The target is a putative periplasmic protein from Aquitalea.

Target sequence: MKYGLSGLLLAGLCSSMALAASDNCQDAMTQAEMNVCAAKAHALADSRLNSLYQQYRQRLAADDQQRLTVAQRAWVGYRDAACRFETAQVSGGSIFPTIWLQCLTGKTETRIKELQKLMQCKEGELDCPSLQ

Starting nanobody sequence: EVQLLESGGGEVQPGGSLRLSCAASGFTFSDYDMSWYRQAPGKQREWVSTIYRFGVALYAESVKGRFTISRDNAKNTLYLQMSSLRAEDTAVYYCAKSRWSSFPYDEGSIDYWGQGTLVTVKP

Predicted structure:
Amino acid sequence: MKYGLSGLLLAGLCSSMALAASDNCQDAMTQAEMNVCAAKAHALADSRLNSLYQQYRQRLAADDQQRLTVAQRAWVGYRDAACRFETAQVSGGSIFPTIWLQCLTGKTETRIKELQKLMQCKEGELDCPSLQ
Amino acid sequence: EVQLLESGGGEVQPGGSLRLSCAASGFTFSDYDMSWYRQAPGKQREWVSTIYRFGVALYAESVKGRFTISRDNAKNTLYLQMSSLRAEDTAVYYCAKSRWSSFPYDEGSIDYWGQGTLVTVKP
């Protein structure tokens, strides 16, 4: 998604421009198109995690809601730090936004699975918070 | 203390242009994704655009092709260049600091809001 009106004759990256960029992510051909598509994929995964987090939180007692919120905030910090570490070798390249956003998406999908498992907590289980 | 101070609002004719600015302080601006939201009178606040810390931008469908979000990390400033303005763009526009790009479309992921700047597109 770009604005890419400016610099139409330039093959380089246009910061924040959407001109000439394809919205069809199955057909993404340029680096700019791949960056936008990676951002959309991350936004979708992030939205899914937030929805799951809110659903799970509503099923917890108040003290456990707070503990979940603290854990989720710490997880966001971990995700960013881990992806900074894992993508360090490409941080100066034109592919970096795509690789960075894909890393964020992967961590987010793993977190979704972790919360889904916690939501399957059975009565009497000791290694997960009780559901109400 | 985090502060987000919007400016650049005003009255404009249909088809006109405005550039909004948001001066940020109290945090390391370059580490955060930033967003614009807007709220028309009597309506819910709606997402307009987000720019990731690496310059990748996303837009609401209603503004795609007309608005351009940008940032200047050296000046700790977020911008929204608005063109081809329409009556339905009349709203208070808010600068918003996202929480590490966790939830760019969800108000629940916004850490801090600015005070807002009014944009009025005359009928």

The structures here are computed rather than measured, so every effect on binding should be read as a prediction.

What happens when the nanobody takes Ile110Ala, in CDR3? Predicted binding is much stronger, and this design becomes the baseline, the one that further mutations are made on and compared with. Neither isoleucine nor alanine has a lasting contact with the target here. The pose shifts, however: binder Tyr52 now rests against target His42, while binder Phe103 leaves target Asn50. The smaller side chain may let the loop settle differently, but the contacts alone do not explain so large a gain.

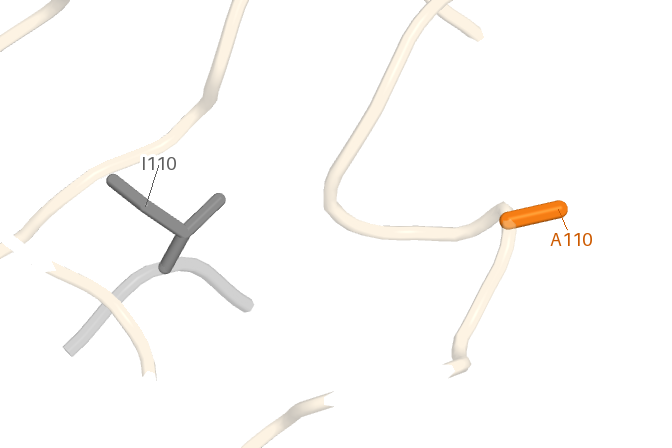
Ile110Ala, with the old binder overlaid on the new pose, the old side chain gray and the new one orange; target residues, blue in close-ups, are too distant to appear. Throughout, dashed lines are the polar contacts of just the one model drawn; the discussion ignores those that don't recur across predictions.

How does Phe54Ile + Arg99Pro fare? It comes out ahead in the prediction, and both mutations join the baseline. In CDR2, Phe54 lay against target Phe96 and Trp100; isoleucine keeps these and also reaches Pro97 and Leu101, so its compact, branched shape seems to suit this hydrophobic patch. In CDR3, Arg99 only grazed target Arg73 and Val76, and proline has no persistent contact. Removing a positive charge near a target arginine could also help, and this pair alone cannot divide the credit.

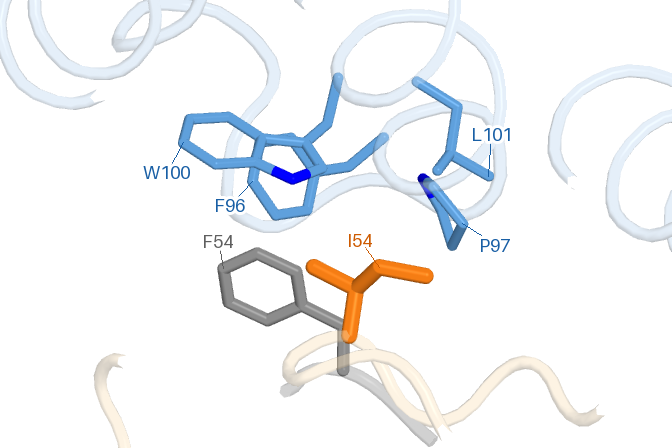
Phe54Ile beside target Phe96, Pro97, Trp100 and Leu101.

And what does Ile54Ala do at that patch? The design ranks far worse, so the baseline stays. Alanine still touches target Phe96 and Pro97 but falls short of Trp100 and Leu101. The pose moves, and the binder's neighboring residues are affected: Tyr52 loses its hydrogen bond to the backbone of target Ala39, while Arg53 loses its salt bridge to target Asp80 and moves away from Arg79. A methyl group is probably too small to fill the patch and keep CDR2 seated.

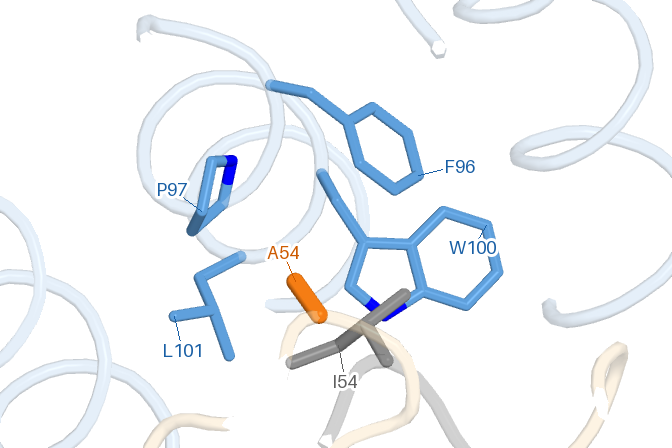
Ile54Ala with target Phe96, Pro97, Trp100 and Leu101.

What about Ile54Phe, which restores the original ring? Predicted binding is weaker, and isoleucine is kept. In a shifted pose, the ring meets target Phe96 and Trp100 but gives up Pro97 and Leu101. Because binder Pro99 remains, this comparison isolates position 54 and shows that isoleucine contributes in its own right. With both a smaller and a larger side chain behind it, fit appears to matter more than bulk.

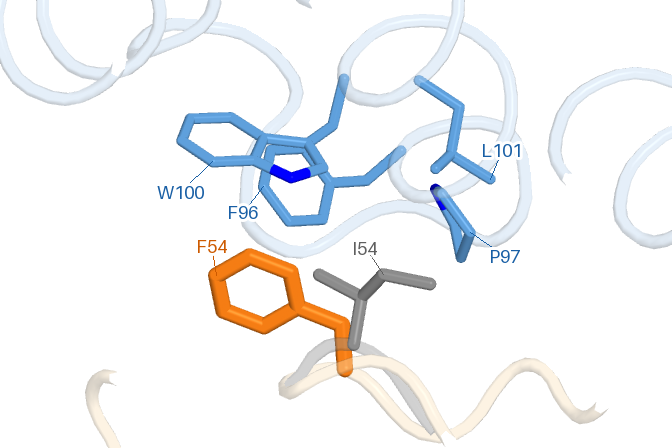
Ile54Phe next to target Phe96, Pro97, Trp100 and Leu101.

Where does Leu58Ile + Ser101Arg land? It comes out behind the baseline in the prediction and is dropped. In CDR2, Leu58 leaned on target Ala39 and Lys40, whereas isoleucine, which branches nearer the backbone, reaches only Ala39. In CDR3, arginine preserves the backbone hydrogen bond that Ser101 made to target Asp46. The pose changes, adding a backbone hydrogen bond between binder Pro99 and target Arg79 and bringing binder Ser102 against target Asn50. Those gains are apparently outweighed, perhaps by the lost packing or the bulky new charge.

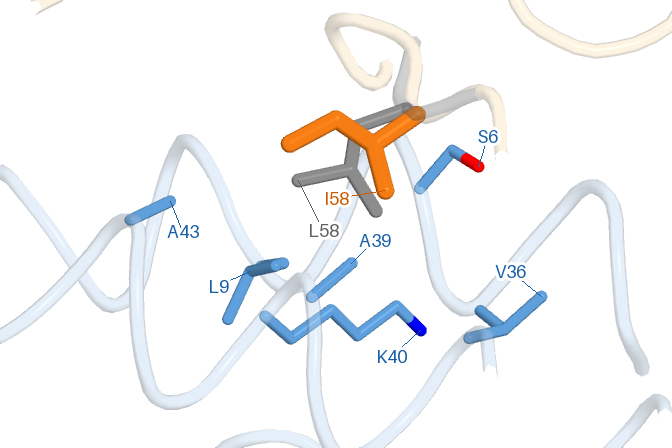
Leu58Ile among target Ser6, Leu9, Val36, Ala39, Lys40 and Ala43.

What should we expect from Arg53Ile + Ile54Phe, side by side in CDR2? The pair is computed to be highly unfavorable, and the baseline holds. Binder Arg53 formed a salt bridge with target Asp80 and lay against Trp100, despite the like charges of Arg79 and Arg84 nearby. Isoleucine cannot pair with an acid and touches target Phe96 instead. As the pose shifts, binder Phe54 meets target Asn35, Pro97 and Leu101, leaving both aromatic partners of Ile54. Binder Tyr52 also loses its hydrogen bond to target Ala39 and its packing against His42, and framework Lys64 moves away from target Lys40. The penalty exceeds that of Ile54Phe alone, suggesting that the arginine helps position the loop.

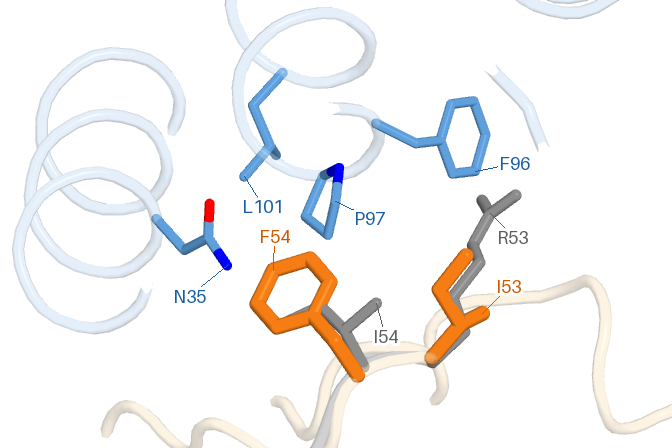
Arg53Ile + Ile54Phe near target Asn35, Phe96, Pro97 and Leu101, with the old binder overlaid on the new pose.

How does the interface respond to Tyr52Lys + Leu58Gly? The design ranks far worse and is set aside. In the baseline, Tyr52 of CDR2 nestles against target Ala39, His42 and Leu101, with hydrogen bonds to His42 and the Ala39 backbone, while binder Leu58 covers target Ala39 and Lys40. The variant cannot be placed reliably, so its contacts are unknown. Plausibly, a flexible, charged lysine cannot stand in for the ring, and glycine offers no side chain to pack.

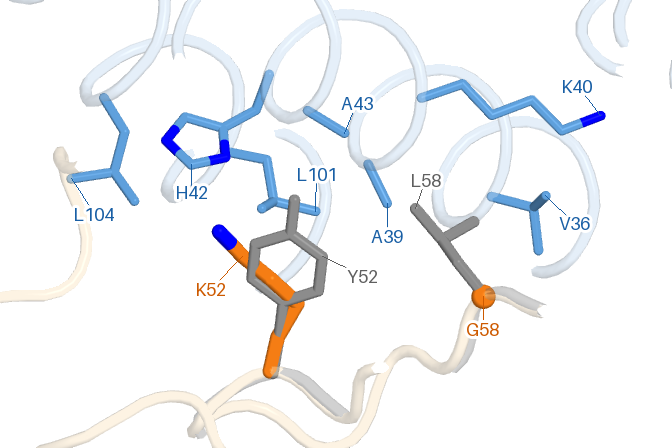
Tyr52Lys + Leu58Gly overlaid on the baseline pose, with target Val36, Ala39, Lys40, His42, Ala43, Leu101 and Leu104.

What comes of Ser102Gly in CDR3? It is predicted to be tolerated, ranking about level with the baseline, which keeps its serine. Ser102 had a backbone hydrogen bond to target Asp46, a residue that glycine only brushes. Meanwhile the pose adjusts, and the binder's Trp100 comes to rest on target Tyr53. The loss and the gain may roughly cancel.

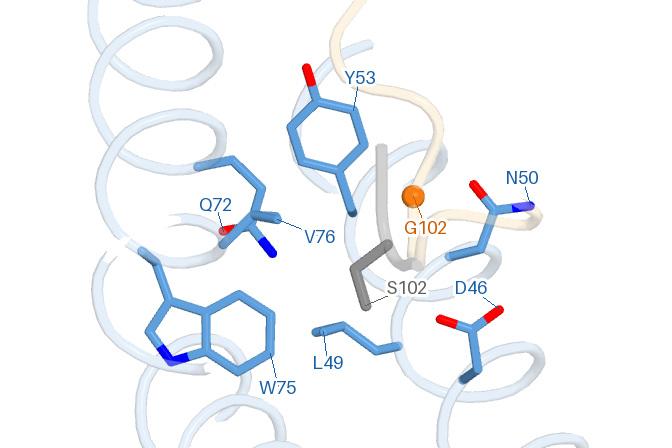
Ser102Gly with target Asp46, Leu49, Asn50, Tyr53, Gln72, Trp75 and Val76.

And Asp106Trp, which trades a small acid for a large aromatic in the same loop? Predicted binding is essentially unchanged, and the mutation is not carried forward. The aspartate made only glancing contact with target Tyr53, Gln54, Arg57 and Thr69, and tryptophan merely skims Gln54. This position seems to lie at the fringe of the interface, where the added ring finds little to pack against.

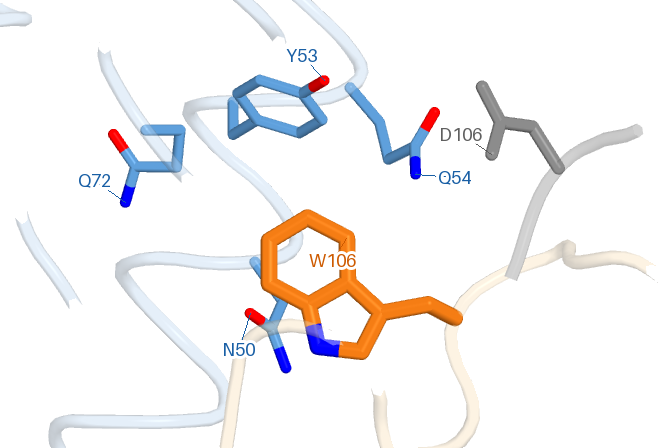
Asp106Trp near target Asn50, Tyr53, Gln54 and Gln72, with the old binder overlaid on the new pose.

Back in CDR2, what is the effect of Ile54Leu + Leu58Glu? It is predicted to be severely damaging, and the baseline stands. No dependable pose emerges to show what replaces the contacts of binder Ile54 with the hydrophobic patch, or of Leu58 with target Ala39 and Lys40. Glutamate might look like a partner for that lysine, but it would also put a charge against the nonpolar alanine. Leucine preserves hydrophobicity at position 54 while changing the branching. Either mutation, or both, could be responsible.

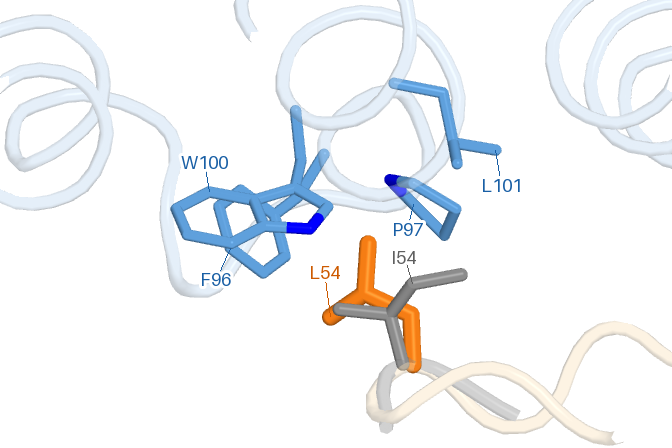
Ile54Leu overlaid on the baseline pose, beside target Phe96, Pro97, Trp100 and Leu101.

How about Tyr52Pro + Ser101Asn? This design falls far behind in the prediction and is discarded. Binder Tyr52 had engaged target Ala39, His42 and Leu101, and binder Ser101 had its backbone hydrogen bond to target Asp46, but the new arrangement is too uncertain to read. Proline lacks both the aromatic ring and the hydroxyl and constrains the backbone, making it the likelier cause, although asparagine's share is unknown.

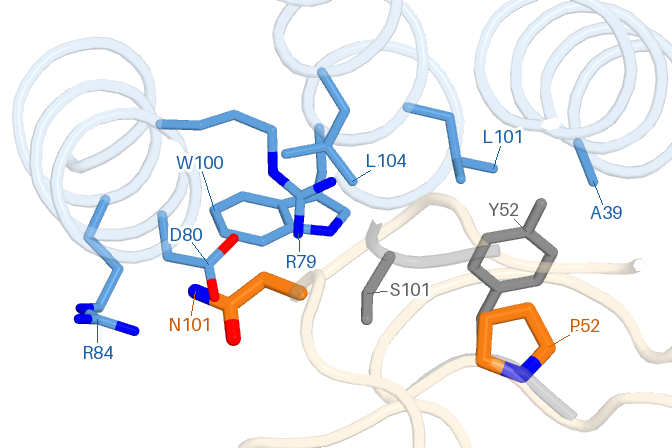
Tyr52Pro + Ser101Asn overlaid on the baseline pose, with target Ala39, Arg79, Asp80, Arg84, Trp100, Leu101 and Leu104.

What if CDR3 becomes more positive through Ser101Arg + Asp106Gln? The change is computed to be unfavorable, and neither mutation is kept. This time position 101 loses its backbone hydrogen bond, with arginine only grazing target Asp46 and Asn50. Binder Gln106 stays peripheral like the aspartate, lightly touching target Arg57, Thr69 and Arg73. Farther off, binder Arg53 loses its salt bridge to target Asp80 and its proximity to Arg79. Both designs containing Ser101Arg rank worse, which casts suspicion on it without isolating it.

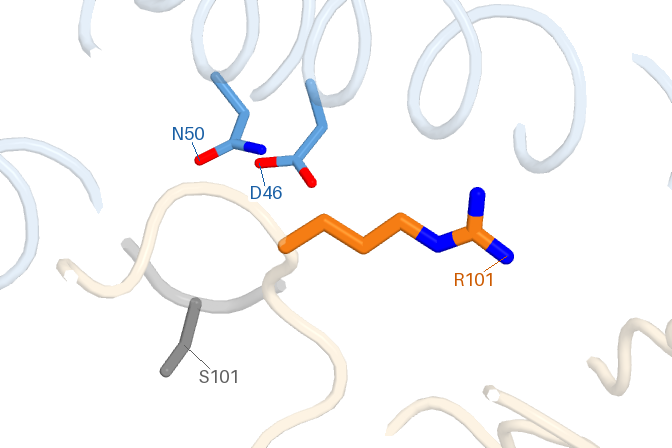
Ser101Arg near target Asp46 and Asn50, with the old binder overlaid on the new pose.

What does Tyr52Gln do on its own? Predicted binding is far weaker, so tyrosine stays. The variant has no trustworthy pose, but here the loss belongs to a single mutation. Glutamine can form hydrogen bonds, yet it lacks the broad, rigid ring that tyrosine sets against target Ala39, His42 and Leu101. Polarity alone appears insufficient at this site.

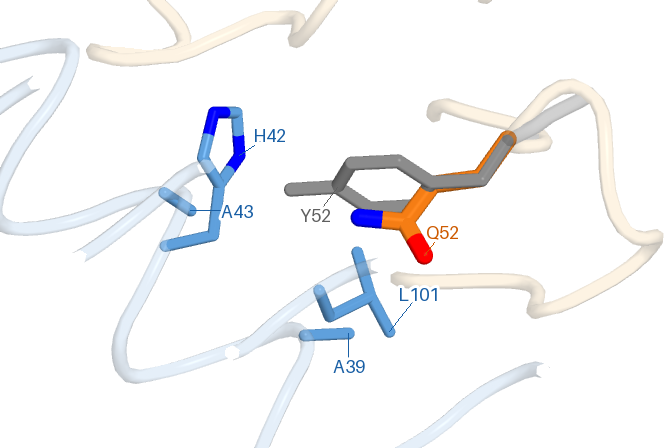
Tyr52Gln overlaid on the baseline pose, beside target Ala39, His42, Ala43 and Leu101.

Where, then, does Tyr52Phe + Arg53His rank? It ranks far worse, leaving the baseline in place. Phenylalanine retains the packing against target Ala39, His42 and Leu101, but the tyrosine's hydrogen bonds are gone. Histidine still lies against target Trp100 but, shorter and mostly uncharged, makes no salt bridge to Asp80. Since the packing survives, the polar links probably matter a great deal, though the pair does not reveal which loss costs more.

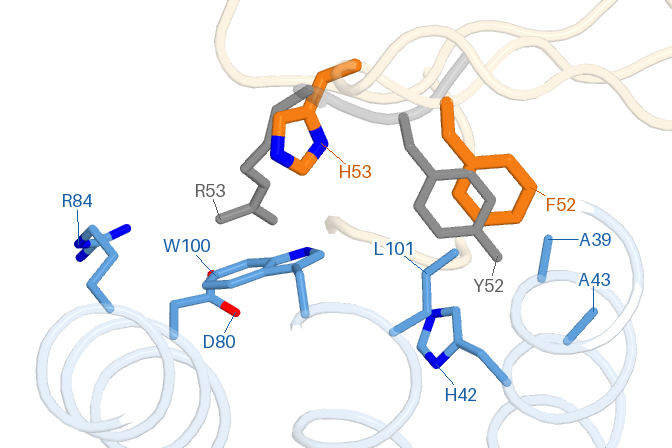
Tyr52Phe + Arg53His with target Ala39, His42, Ala43, Asp80, Arg84, Trp100 and Leu101.

What follows from Tyr52Asp + Ile54Thr? The combination is predicted to be very damaging and is not adopted. Its placement is too doubtful to assign new contacts. Aspartate replaces the ring that sat against target Ala39, His42 and Leu101 with a short, charged group, while threonine brings a smaller, more polar side chain to the position facing the hydrophobic patch. Both could reduce packing and make burial from water more costly.

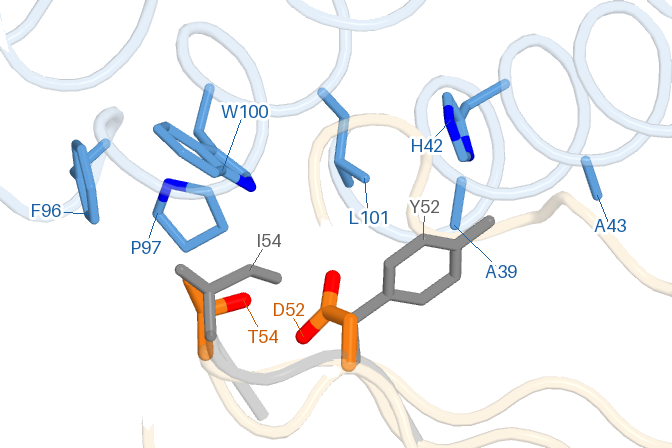
Tyr52Asp + Ile54Thr overlaid on the baseline pose, with target Ala39, His42, Ala43, Phe96, Pro97, Trp100 and Leu101.

The best design overall carries Phe54Ile + Arg99Pro + Ile110Ala. Its predicted binding is much stronger than that of the starting nanobody, and its interface is modeled with moderate confidence.

Final sequence: EVQLLESGGGEVQPGGSLRLSCAASGFTFSDYDMSWYRQAPGKQREWVSTIYRIGVALYAESVKGRFTISRDNAKNTLYLQMSSLRAEDTAVYYCAKSPWSSFPYDEGSADYWGQGTLVTVKP

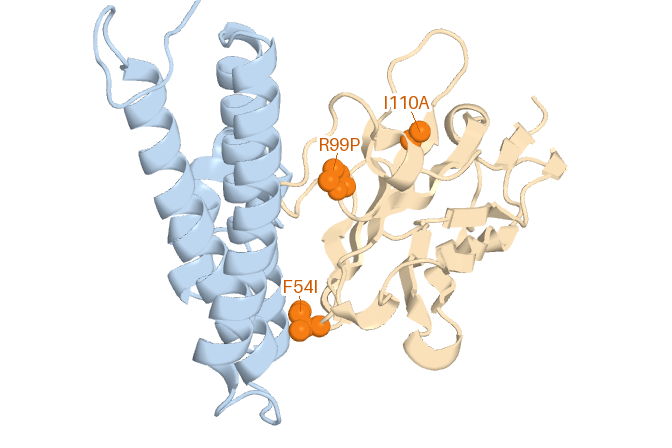
The whole final complex, with the target pale blue, the binder pale orange and the side chains that differ from the start as orange spheres.

So what does this target want from a binder? The predictions favor an interface carried by CDR2 against the target's helices. At binder position 52 they favor tyrosine, which offers both a ring and hydrogen bonds to target Ala39 and His42. At 53 they favor arginine, reaching target Asp80, and at 54 isoleucine, fitting target Phe96, Pro97, Trp100 and Leu101. Binder Val56 and Leu58 extend the packing across target Asn35, Val36, Ala39 and Lys40, although the valine is never varied and the leucine changes only in paired mutations.

In CDR3, the favored design has backbone hydrogen bonds from Ser101 and Ser102 to target Asp46 and a small alanine at 110, away from the contact surface; glycine at 102 or tryptophan at 106 makes little difference. The predictions argue against replacing binder Tyr52, giving up the Arg53 salt bridge, or putting alanine or phenylalanine at 54, and more tentatively against replacing Leu58 or introducing arginine at 101.